Side-chain edits in a nanobody against an ABM domain-containing protein

The target is an ABM domain-containing protein from Alphaproteobacteria.

Target sequence: MSNETIHIHLKVGVPPENAADFEGLMKELVARTKQEPGTLVYEWYRSENGRFWHILERYADAENGDLHVKGFAENYAARFLGLIDSSEAIVSDNATPFIKGVLEGIAPIYVTEQGGFNRF

Starting nanobody sequence: AVQLQASGGGFVQPGGSLRLSCAASGFISSIGLMGWFRQAPGKEREFVSAIIVKDGTTYYADSVKGRFTISRDNSKNTVYLQMNSLRAEDTATYYCAALSRVEGTFIARLYWGQGTQVTVSS

Here is the predicted structure of the unmutated complex.
């Protein structure tokens, strides 16, 4: 595991009336983000009842994290924020000042890597 | 808990302007984001605008970009929505909202203020 990678785990609540719009937003984001070779993990999971979504993100380094987050903030953040009613965020503390600034609105918890590995 | 007090609604002619205010009180130290939603009769509540408290980054729904401006008074925990070039379709009850961490948890939730009515008609 590289100390350069940036990790974000986001859990959001999505009111039932917003479920279809949120799914559509997720599909757009996945398709766009797939074009970013420095986004190593971008996985969206939904709870069985559809009430919560988990989004797992890993960026290769500071530059690639900033690239994704800037594009998200500019093009998608308003739609995203308008569709959720709660959030929890865990972010690696090596996230850049730019990433931390964008995420301030969702009250992230910063964590420091203590060990581990990734085989892909 | 966070309490939100919205004000500044009223009646205005098309093309006119209004300025909404929303003051936050209570447990405000963990507010990350404040903003506005609106709901017209018979329609779903929709996002209008938001501002990130610490760095001032703003977000707008496409329907209001260029006409509405959100701003914040850092000293008063108050946000404002300046609404210019108002149209009939802007008629709605406007609700202030804040996304704030629930004390003692890692969860942020939306807190809602009481609505303020904006009516745009000739």
């Amino acid at each position: 595991m590289s100390n350069e990678t940036i990790h974000i785990h986001l859990k959001v609540g999505v009111p039932p009336e917003n479920a279809a719009d949120f799914e559509g937003l997720m599909k757009e984001l996945v398709a766009r983000t797939k074009q970013e070779p420095g986004t190593l993990v971008y996985e969206w999971y939904r709870s069985e009842n559809g009430r919560f979504w988990h989004i797992l993100e890993r960026y290769a380094d500071a530059e690639n994290g900033d690239l994704h987050v800037k594009g998200f903030a500019e093009n998608y953040a308003a739609r995203f924020l308008g569709l959720i009613d709660s959030s929890e965020a865990i972010v690696s503390d090596n996230a850049t000042p730019f990433i931390k600034g964008v995420l301030e609105g969702i009250a992230p918890i910063y964590v420091t890597e203590q060990g581990g590995f990734n085989r892909f | 808990a966070v309490q939100l007090q919205a004000s500044g609604g009223g009646f205005v002619q098309p093309g006119g302007s209004l300025r909404l205010s929303c003051a936050a009180s209570g447990f405000i130290s963990s507010i990350g984001l404040m903003g506005w939603f609106r709901q017209a009769p018979g329609k779903e509540r929709e996002f209008v605008s938001a501002i990130i408290v610490k760095d001032g980054t703003t977000y707008y729904a496409d329907s209001v970009k260029g006409r509405f401006t959100i701003s914040r008074d850092n000293s008063k925990n108050t946000v404002y929505l300046q609404m210019n070039s108002l149209r009939a379709e802007d008629t709605a009850t406007y609700y202030c909202a804040a996304l704030s961490r629930v004390e003692g948890t890692f969860i942020a939730r939306l807190y809602w203020g009481q609505g303020t009515q904006v009516t745009v008609s000739s």

All structures and outcomes described here are computed predictions, and none has been checked by experiment.

The first design makes the edit L99G in CDR3 of the starting nanobody, its parent, and is predicted to impair binding severely. In the parent, L99 rests against target I106, pairing one hydrophobic side chain with another. Glycine has no side chain to offer, and the variant cannot be placed on the target with confidence. The lost nonpolar contact is a likely cause, although a more flexible loop could also contribute. L99 is kept.

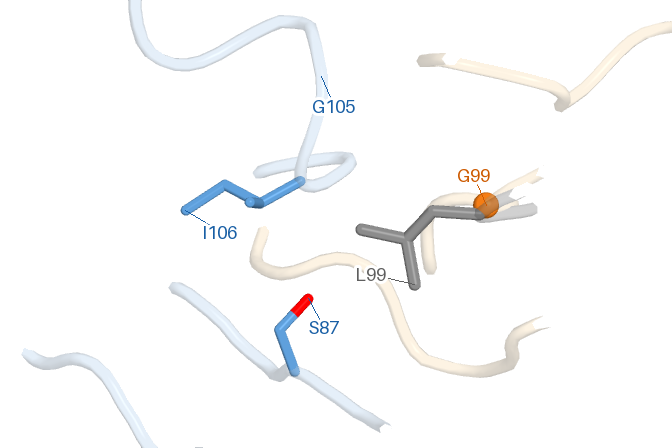
L99G laid onto the parent's pose, with the old residue in gray, the new one in orange and target S87, G105 and I106 in blue. Throughout, dashed lines are the polar contacts of just the one model drawn; the text goes by what most predictions agree on, which may be fewer bonds.

The edit G32A, in CDR1, is predicted to impair binding greatly. The parent's G32 only grazes target E104 and G105, and with alanine there is no reliable model of the complex. Such slight contacts do not explain the loss on their own. There may be no room for even a methyl group, or the loop may need a backbone conformation that only glycine adopts easily. The parent is unchanged.

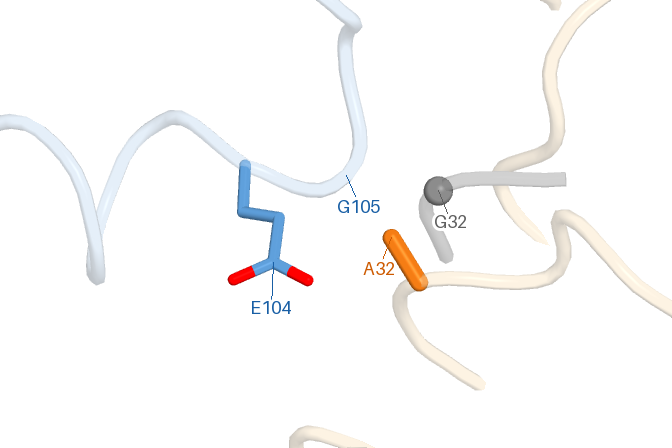
G32A in the nanobody, beside target E104 and G105.

In CDR2, Y59V brings a large predicted impairment of binding. The tyrosine lies across target A73, A77, A78 and L81, a helical patch whose small alanine side chains leave room for a broad ring. The valine variant has no dependable placement. Valine is hydrophobic, but it is short and branches close to the backbone, so it probably cannot cover the same surface. Y59 stays.

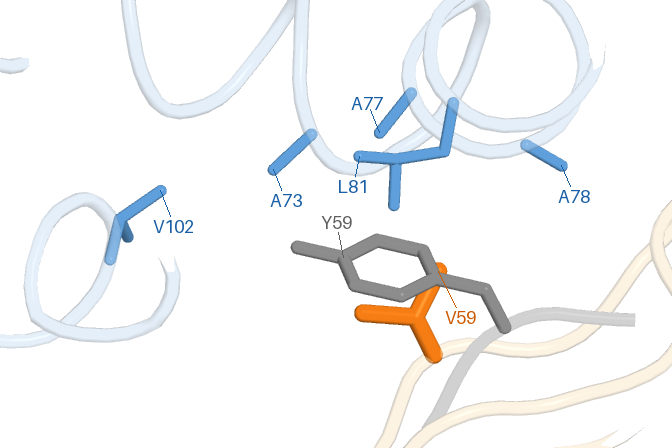
Y59V, shown with target A73, A77, A78, L81 and V102.

The design carrying R101I, in CDR3, is predicted to impair binding sharply. In the parent, R101 lies against target A107 and forms hydrogen bonds to the backbone of A107 and P108. With isoleucine, the arrangement of the complex becomes uncertain. A long, flexible, charged side chain seems to suit this target loop better than a branched nonpolar one, but this edit cannot separate the effects of shape, charge and hydrogen bonding. It is not carried forward.

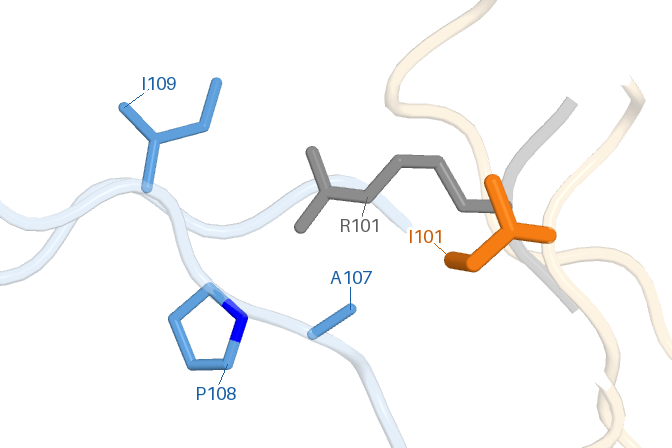
R101I next to target loop residues A107 and P108 and strand residue I109.

With T57I, in CDR2, binding is predicted to improve greatly. T57 makes no lasting contact with the target, whereas I57 settles against V102 on a target helix. Both side chains branch at the beta carbon, but isoleucine has an ethyl group in place of the hydroxyl, which plausibly gives it the reach and nonpolar surface to meet a valine.

Neighboring residues also change their contacts. Binder I52 now touches target E104 and G105, and binder D55 meets target G101, while binder R101 loses its packing against target A107. The gain may therefore reflect a closer fit of CDR2 as a whole along this helix. The T57I design becomes the parent.

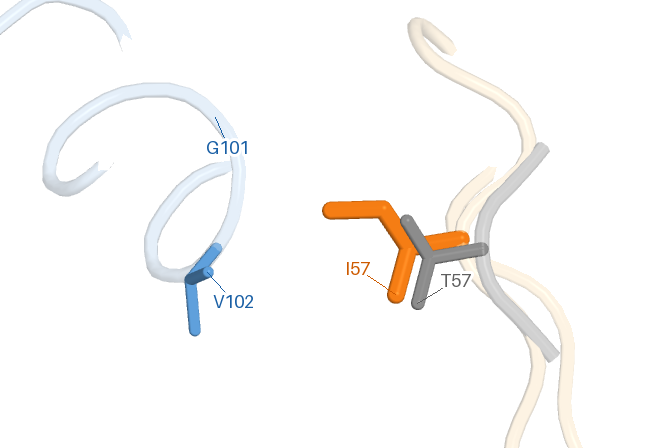
T57I, with target helix residues G101 and V102.

On this new parent, Y59L is predicted to impair binding strongly. Where tyrosine spans target A73, A77, A78 and L81, leucine reaches only A77. Binder framework residue F47 gains a contact with target L81, but this does not rescue the design. Taken with the valine result, the shrunken footprint suggests that hydrophobicity alone is insufficient and that the patch calls for a larger, flatter side chain. The parent retains Y59.

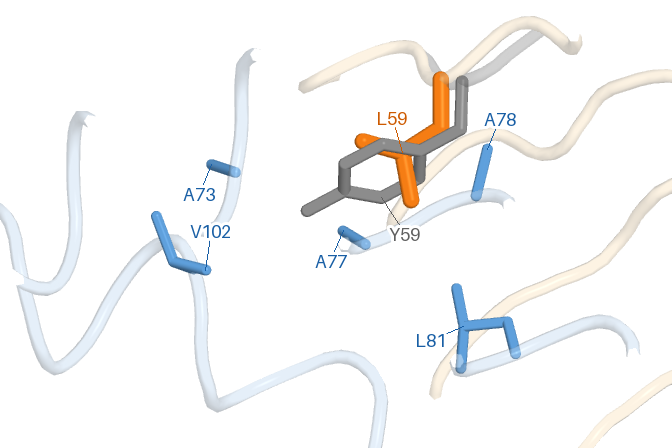
Y59L, drawn with target A73, A77, A78, L81 and V102.

Y59S, at the same position, is predicted to impair binding by a wide margin. The model finds no convincing arrangement to replace the one in which tyrosine covers the target's alanine-rich patch. Serine has a hydroxyl, as tyrosine does, but holds it close to the backbone and offers little nonpolar surface. Valine, leucine and serine all lack the aromatic ring, which is the simplest inference for their shared outcome. The edit is dropped.

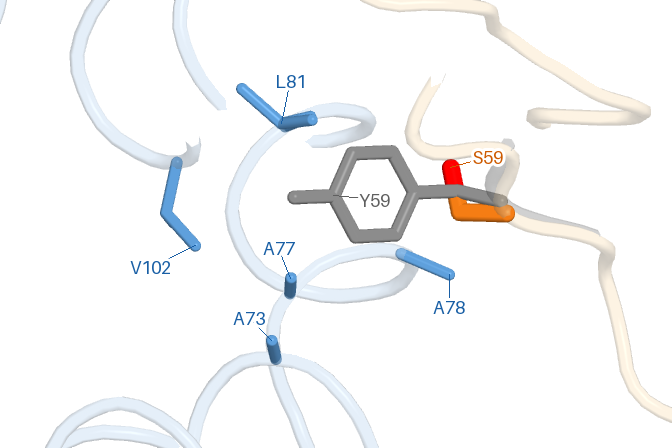
Y59S laid onto the parent's pose, with target A73, A77, A78, L81 and V102.

The next design introduces D55T in CDR2 and is predicted to improve binding. Aspartate and threonine both sit against target G101, so the contacts alone do not account for the gain. One possibility is that a neutral side chain is easier to shield from water against a helical glycine than a carboxylate is. Removing a negative charge near target E104 might also help. This design, carrying T57I and D55T, becomes the parent.

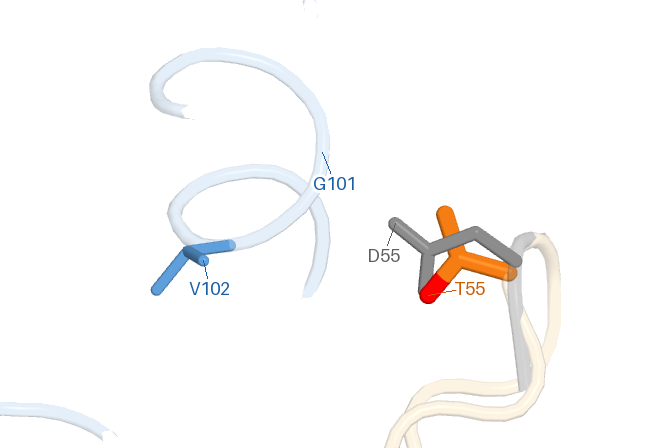
D55T, alongside target G101 and V102.

A108Y, in CDR3, leaves predicted binding about the same. A108 forms a main-chain hydrogen bond with S87 in a target strand, and tyrosine preserves it while reaching target I106 and A107. Elsewhere, binder F47 gains contact with target L81 and binder T55 with target E104, but binder L33 loses target L81 and binder L99 loses target I106. The larger side chain appears to redistribute packing without a net benefit, and the parent keeps A108.

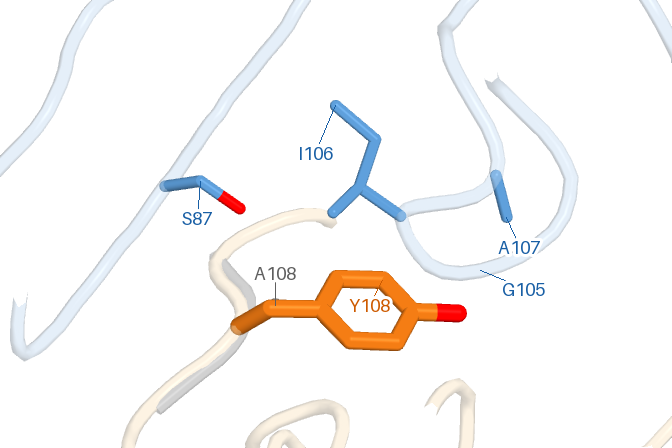
A108Y, with target S87, G105, I106 and A107.

The CDR3 edit L110R is predicted to have little effect on binding. Leucine lies against target D85 and shares a backbone hydrogen bond with it. Arginine retains both interactions and adds hydrogen bonds to the backbone of target L81 and I84. Polar groups must give up water to bond with each other, and that cost may cancel the benefit here. The edit is not adopted.

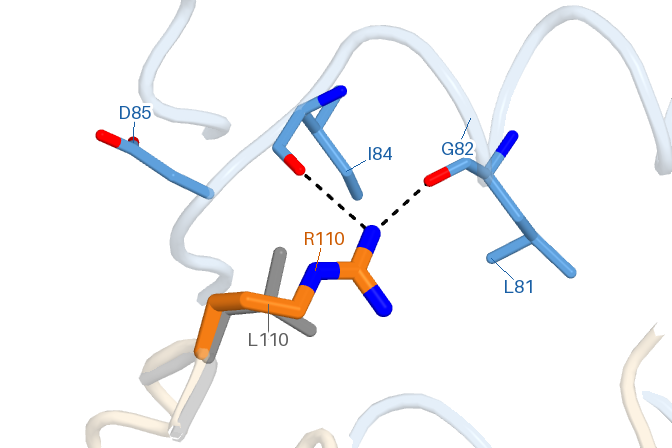
L110R, shown near target L81, G82, I84 and D85.

Predicted binding is essentially unchanged by A108Q. Glutamine keeps alanine's backbone hydrogen bond with target S87 and adds packing against target S87 and I106. Binder T55 gains contact with target E104, but binder L99 again loses target I106, and binder E44 comes close to the similarly charged target D21. Alanine, tyrosine and glutamine fare alike, which suggests that the shared backbone bond matters more than the side chain at position 108. The parent stands.

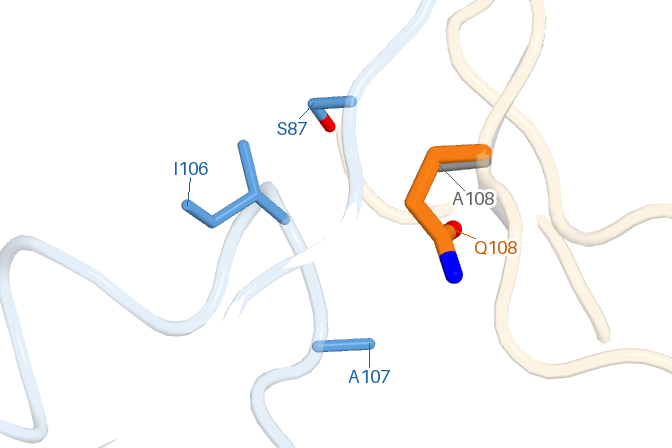
A108Q, beside target S87, I106 and A107.

The design with R101K is predicted neither to improve nor to impair binding appreciably. In the current parent, R101 touches target A107 and donates a hydrogen bond to its backbone. Lysine keeps the packing without the bond, so that bond appears dispensable. Set beside the isoleucine result on the earlier parent, this points to length, flexibility or positive charge as the useful property. R101 is retained.

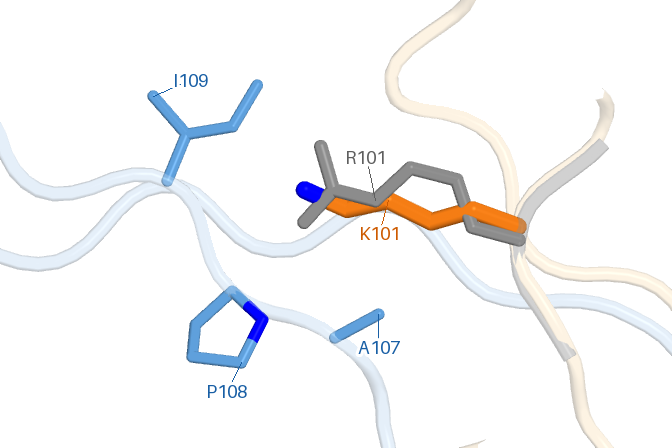
R101K, with target A107, P108 and I109.

Back in CDR2, T55Q makes no appreciable difference to predicted binding. Glutamine rests on target G101 just as threonine does. The two differ in length and branching but are both neutral, consistent with the idea that the earlier gain at this position comes from removing the aspartate's charge. T55 remains in the parent.

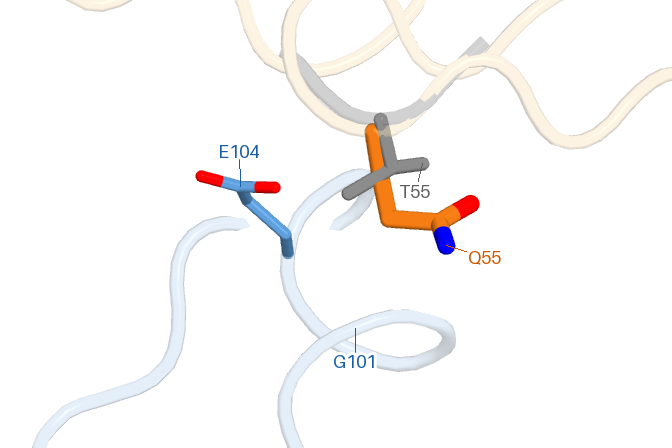
T55Q, next to target G101 and E104.

With R109T, in CDR3, binding is predicted to stay near the parent's level. Arginine only brushes target D85 and S86, whereas threonine forms a hydrogen bond to the backbone of D85. As at binder position 110, an added bond brings no clear advantage, perhaps because it merely replaces one to water. The parent keeps R109.

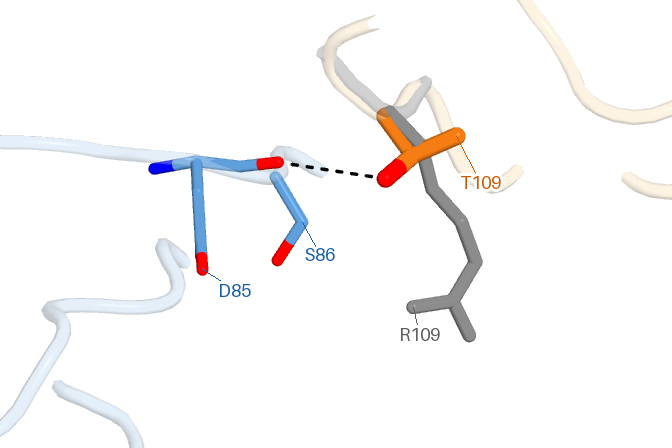
R109T, with target strand residues D85 and S86.

The edit F106N, also in CDR3, is predicted to leave binding much as it is. Both phenylalanine and the smaller, polar asparagine contact target I109. This aromatic ring therefore seems to contribute little, in contrast to that of binder Y59, and a contact in a model need not mean that a particular side chain is required. The edit is not carried forward.

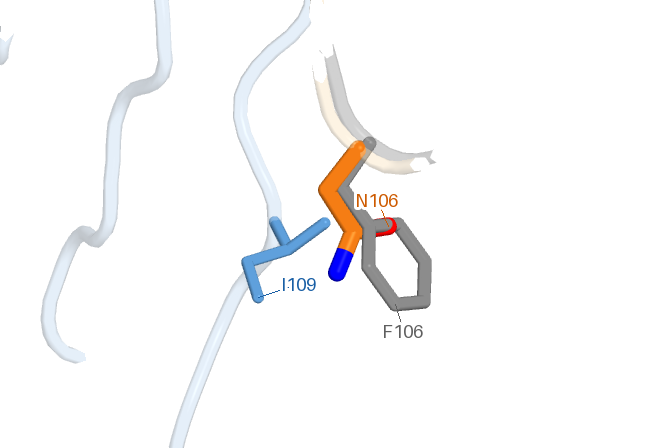
F106N, beside target I109.

The best design overall carries D55T and T57I, and is predicted to bind far better than the starting nanobody.

Its sequence is: AVQLQASGGGFVQPGGSLRLSCAASGFISSIGLMGWFRQAPGKEREFVSAIIVKTGITYYADSVKGRFTISRDNSKNTVYLQMNSLRAEDTATYYCAALSRVEGTFIARLYWGQGTQVTVSS

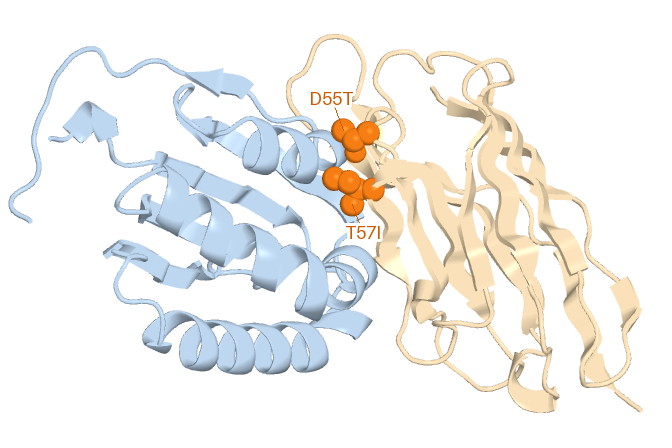
The whole final complex, with the target in pale blue, the nanobody in pale orange and the side chains from D55T and T57I as orange spheres.

The predictions favor a binder that covers this target's helical surfaces with well-fitted, largely nonpolar side chains. In CDR2, that means tyrosine at position 59 over target A73, A77, A78 and L81, isoleucine at 57 against target V102, and a neutral residue such as threonine or glutamine at 55 beside target G101. They also favor glycine at binder position 32, leucine at 99 against target I106, and arginine or lysine at 101 beside target A107. Binder L33, F37, F47, I52 and I107 add packing in the final model, and binder K54 forms a salt bridge with target E104, but no edit tests these positions.

Along the target strand, binder positions 108 and 110 pair with S87 and D85 through the backbone, and the side chains tried at 106, 108, 109 and 110 make little predicted difference, even when they add contacts. The choices that the predictions disfavor are a smaller, nonaromatic residue at 59, glycine at 99, isoleucine at 101, aspartate at 55, threonine in place of isoleucine at 57, and even the small added bulk of alanine at 32.